Researcher: The target is a type II toxin-antitoxin RelE/ParE family toxin from the TACK group: MKYRVLWTKTAVRCLRKLDRETAKRIIDSVEEASEKPFKYIKKLYGMPFYSLRIGDYRAILAVDSSKQTIVVLEVEHRKKVYEHFRKRFKKN

The starting 75-residue minibinder is: HELDLLGMSKKELTEKEQEQLDKVMKELFRIIGNAGEKDEDVVFEKIREQFPDLSPQLQDVVRAMIPSMVAYYHQ

How does it sit?

Modeller: Every structure and binding effect here is computed, not measured. The binder's first helix lies against target L15, R16 and I27. In the following loop, binder K11 and L13 form backbone hydrogen bonds with target W7, on a strand. The fourth helix covers target P48, F49, A62, V71 and L73. Each mutant is compared with its parent, the best design so far.

Researcher: Is M to H at position 8, E to R at 12 and V to I at 61 a predicted improvement?

Modeller: No, a large step backward, with no reliable docking. Binder M8 touched target W7 and I27, and binder V61 touched target V71. Binder E12 paired with target K9, which arginine might repel.

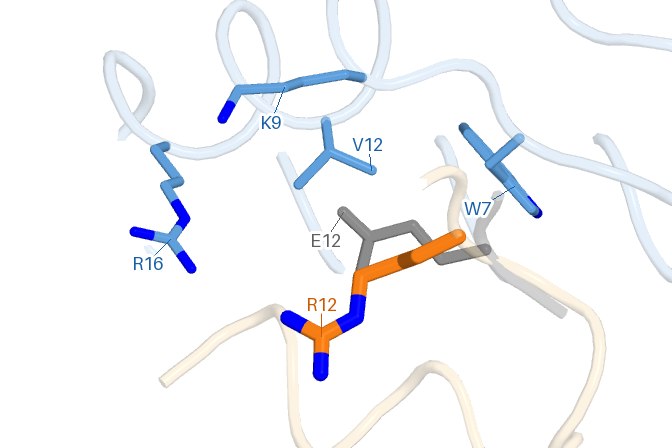
E to R at position 12, with the old side chain gray, the new orange, and target W7, K9, V12 and R16 blue. Dashes in these pictures mark polar contacts in a single prediction; the text counts only contacts that most of the models share.

Researcher: Should L to F at position 3, E to M at 12, L to F at 21 and A to G at 64 increase affinity?

Modeller: No, a large decrease is expected, and the placement is uncertain. Methionine cannot keep the salt bridge to target K9, and glycine may loosen the helix over target A62, but neither effect is isolated.

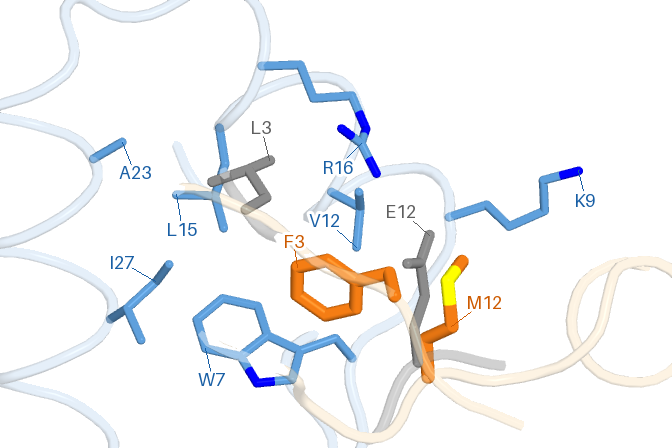
E to M at position 12 and L to F at 3, with target K9, V12, L15 and R16.

Researcher: Is binding impaired by H to D at position 1, K to N at 11 and F to Y at 29?

Modeller: Not at all; it's predicted to be enhanced, making this the parent. Binder D1 gains a salt bridge to target R16. Binder N11 gives up one to target E31, but touches target L6 and keeps the backbone bond. Binder Y29 loses packing on target F89, which binder M69 and Y73 now reach. The edits share the credit.

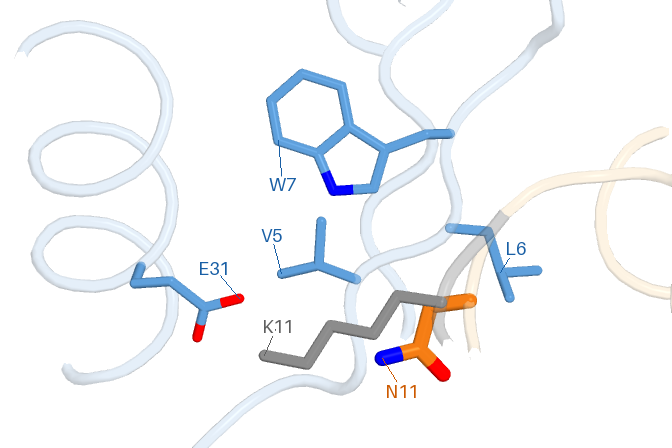
K to N at position 11, with target L6, W7 and E31.

Researcher: Is M to I at position 8, N to I at 11, Q to E at 57 and D to W at 60 worth pursuing?

Modeller: No, it's modelled to bind far worse, without a dependable pose. Binder N11 and Q57 both touched target L6, and bulky tryptophan replaces the partner of target R4. The cause is unresolved.

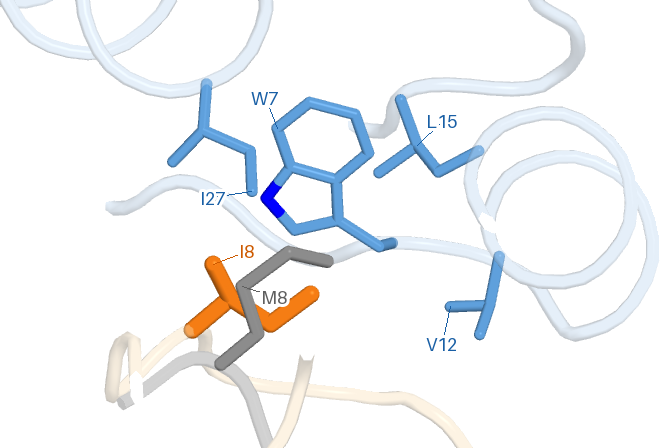
M to I at position 8, with target W7, V12 and I27.

Researcher: Do L to A at position 3, M to L at 8 and S to T at 68 reduce affinity?

Modeller: Yes, predicted affinity falls sharply. Binder A3 loses target L15 and R16, binder L8 loses target V12, and binder D1's salt bridge goes. Binder T68 adds target Y50. The losses may matter in combination.

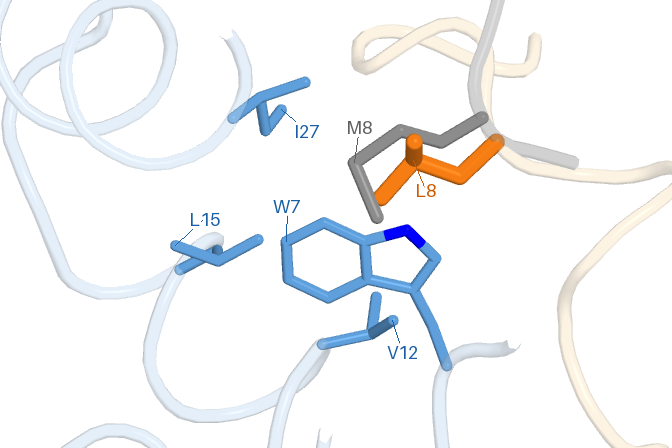
M to L at position 8, with target W7, V12 and I27.

Researcher: Does L to V at positions 3 and 6, with A to L at 71, improve on the parent?

Modeller: No, it's computed to be on par. The shorter valines give up packing on target L15, K24 and I27, while position 71 still just grazes target K43. The contacts don't explain this tolerance.

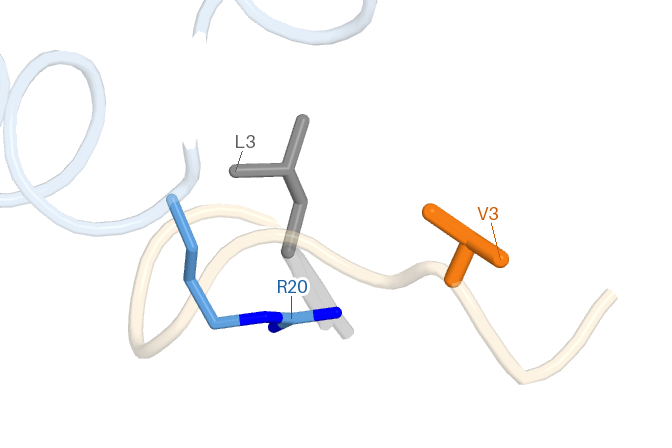
L to V at position 3, with target R20 and the old binder overlaid on the new pose.

Researcher: Should D to S at position 1, L to D at 3 and N to R at 11 raise affinity?

Modeller: No, a decrease is expected. Binder positions 1 and 3 both let go of target R16, though binder E12 picks it up. Binder R11 keeps the backbone bond but loses target L6, so thinner contact may contribute.

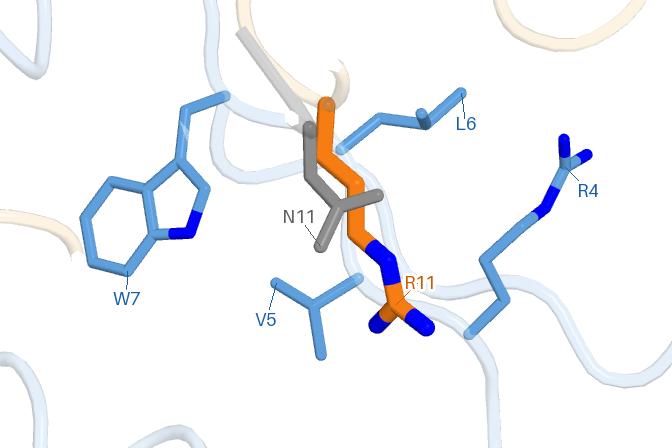
N to R at position 11, with target L6 and W7.

Researcher: Is binding impaired by L to V at position 3, L to A at 13, E to N at 15 and A to M at 64?

Modeller: Yes, severely in the prediction, which finds no convincing pose. Binder L13 and E15 rested on target T8 and K9, and both get shorter. Methionine may also crowd target A62, where alanine fitted.

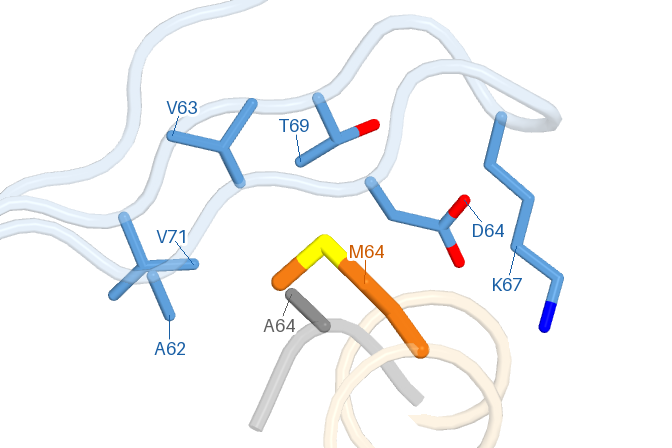
A to M at position 64, with target A62, D64 and V71.

Researcher: Is M to L at position 8, M to T at 25, Q to L at 57 and P to A at 67 worth pursuing?

Modeller: Yes, it's predicted to bind better and becomes the parent. Binder L8 keeps target W7 and I27, and binder T25 keeps target F89. Binder L57 puts a nonpolar side chain on target L6, joined by binder V61. Binder A67 reaches target D64, and removing proline may steady the helix. No edit is separately credited.

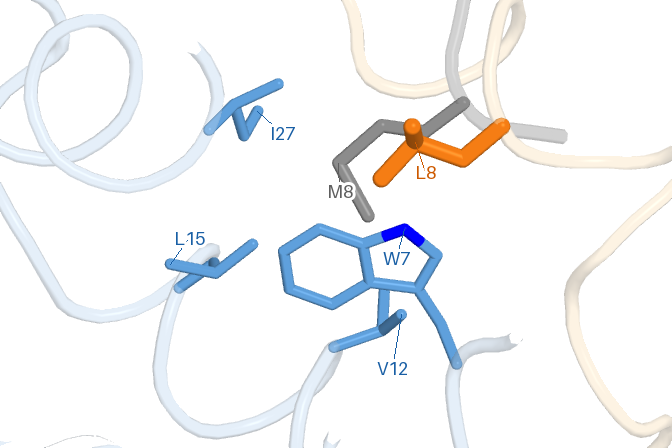
M to L at position 8, with target W7, V12 and I27.

Researcher: Do L to E at position 5, K to E at 38 and S to T at 68 reduce affinity?

Modeller: No, modelled affinity holds steady. Binder E5 gains a salt bridge to target R20, binder T68 adds target Y50, and position 38 stays out of contact. Packing lost on target V71 may offset the gains.

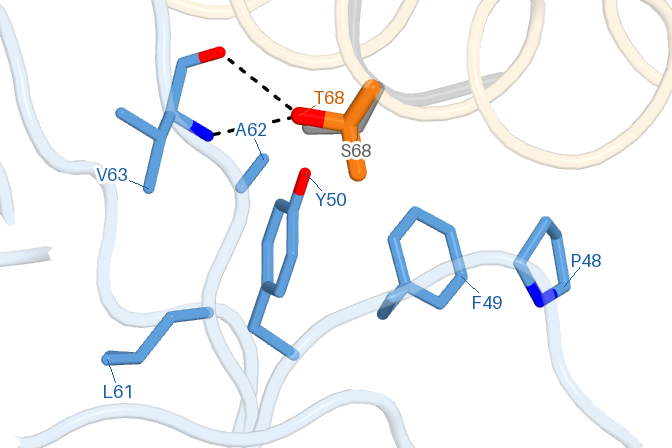
S to T at position 68, with target F49, Y50, A62 and V63.

Researcher: Is L to A at position 3, L to E at 5, E to A at 12 and S to T at 68 an improvement?

Modeller: Yes, a predicted improvement, and the new parent. The alanines shed contacts with target R20 and K9, while binder E2 takes up target K9 and R16. Binder E5 has no lasting contact, and binder T68 again adds target Y50. The edits at 5 and 68 were in the previous, neutral mutant, so the alanines may help, perhaps by letting the first helix resettle. Binder A3, L8 and T68 fared badly together earlier, so context evidently matters.

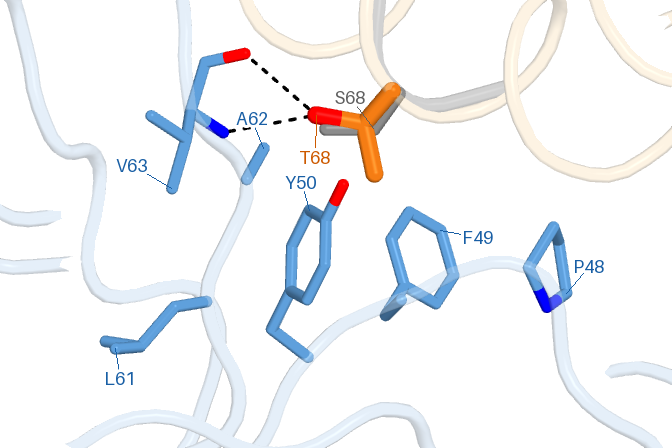
S to T at position 68, with target F49, Y50, A62 and V63.

Researcher: Should Q to H at position 18, K to H at 26, Y to F at 29 and A to V at 64 increase affinity?

Modeller: No, a large decrease is expected. Binder H18 reaches target R88 but loses a hydrogen bond to target T10's backbone. Binder H26 only brushes the target's tail, and binder F29 trades target F89 for F49. Binder V64 touches more, including target V63, T69 and V71, which may reflect crowding.

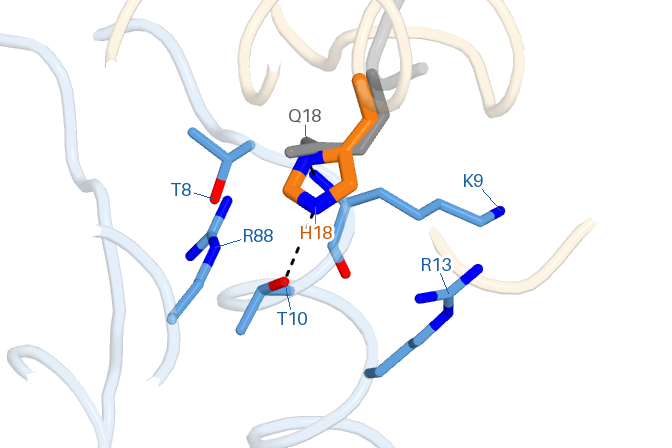
Q to H at position 18, with target K9, T10 and R88.

Researcher: Is binding impaired by S to G at position 9, T to V at 25, R to K at 48 and D to S at 60?

Modeller: No, it's predicted to be preserved. Binder positions 9 and 48 stay clear of the target, and binder V25 gains target F89. Binder S60 loses the salt bridge to target R4, which therefore seems dispensable here.

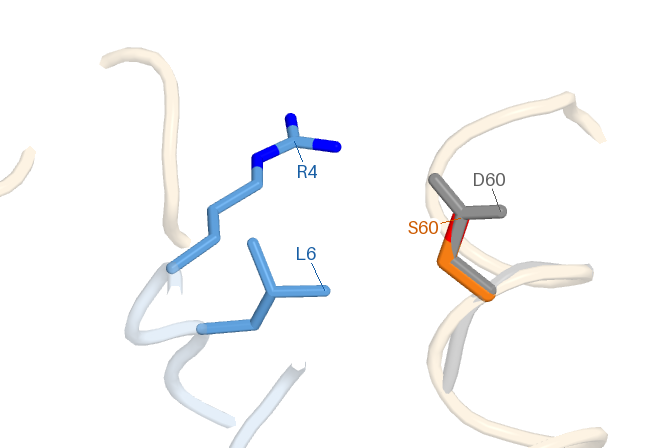
D to S at position 60, with target R4 and L6.

Researcher: Is L to M at position 8, T to I at 68 and Y to V at 73 worth pursuing?

Modeller: No, it's computed to bind far worse and isn't reliably placed. Binder T68 hydrogen-bonded to target V63's backbone, and isoleucine lacks its hydroxyl. Valine also removes the ring resting on target P48. Either could contribute.

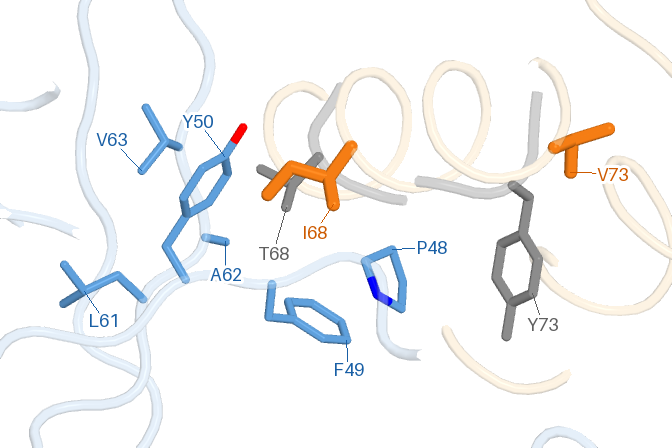
T to I at position 68 and Y to V at 73, with target P48, F49 and V63.

Researcher: Do A to I at position 3, E to D at 15, D to Q at 22 and A to N at 64 reduce affinity?

Modeller: Yes, predicted affinity drops steeply, and the pose shifts. Binder I3 gains target L15 and R16, binder Q22 gains target F89, and binder D15 still pairs with target R13. But binder N64 leaves target A62 and D64 for V63, again suggesting little room there.

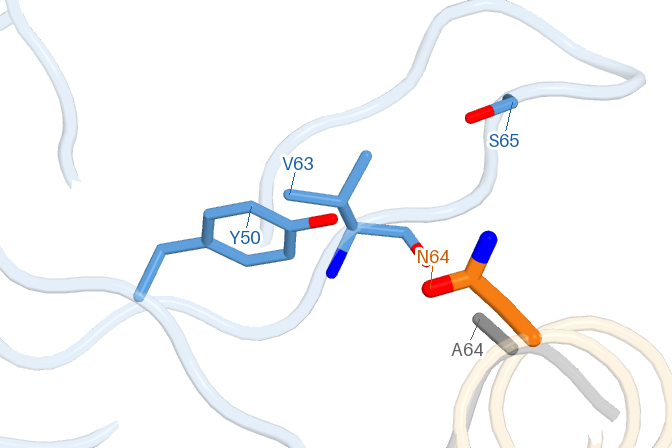
A to N at position 64, with target Y50, V63 and S65 and the old binder overlaid on the new pose.

Researcher: Does N to F at position 11, L to Y at 13 and T to I at 25 improve on the parent?

Modeller: No, it's a large predicted step backward. Binder I25 gains target F89, but both backbone bonds to target W7 vanish. The rings probably pull the loop away from the strand.

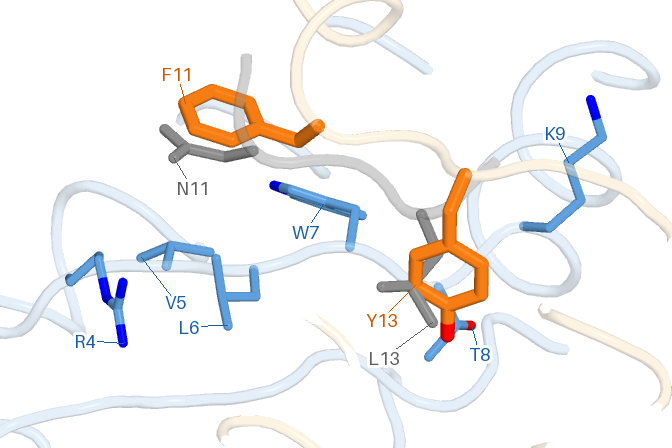
L to Y at position 13 and N to F at 11, with target L6, W7, T8 and K9.

Researcher: Which design is best overall?

Modeller: The parent that introduced A12. Its modelled interface is confident, and it ranks far above the start: DEADELGLSKNALTEKEQEQLDKVTKELYRIIGNAGEKDEDVVFEKIREQFPDLSPLLQDVVRAMIATMVAYYHQ

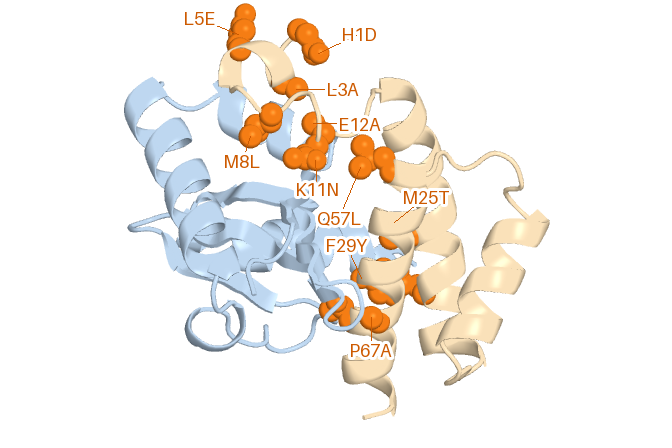
The final complex, target pale blue and binder pale orange, with side chains differing from the start as orange spheres.

Researcher: What does this target want from a binder?

Modeller: Edits came in groups, so individual preferences are inferences. The predictions favor binder N11 and L13 holding their backbone against target W7, and Q18 hydrogen-bonding to target K9 and T10. They favor acidic binder residues at 1, 2 and 15 facing target K9 and R13, with alanines at 3 and 12.

Nonpolar binder L8, L57, V61, M65 and M69 cover target W7, L6, V71 and F49, while tyrosines at 29, 72 and 73 meet target P48. Binder position 68 suits a small hydroxyl side chain near target V63, and 64 suits alanine: every replacement there came in a far worse mutant. The predictions argue against paired aromatic rings at 11 and 13, and against adding bulk merely to make more contacts.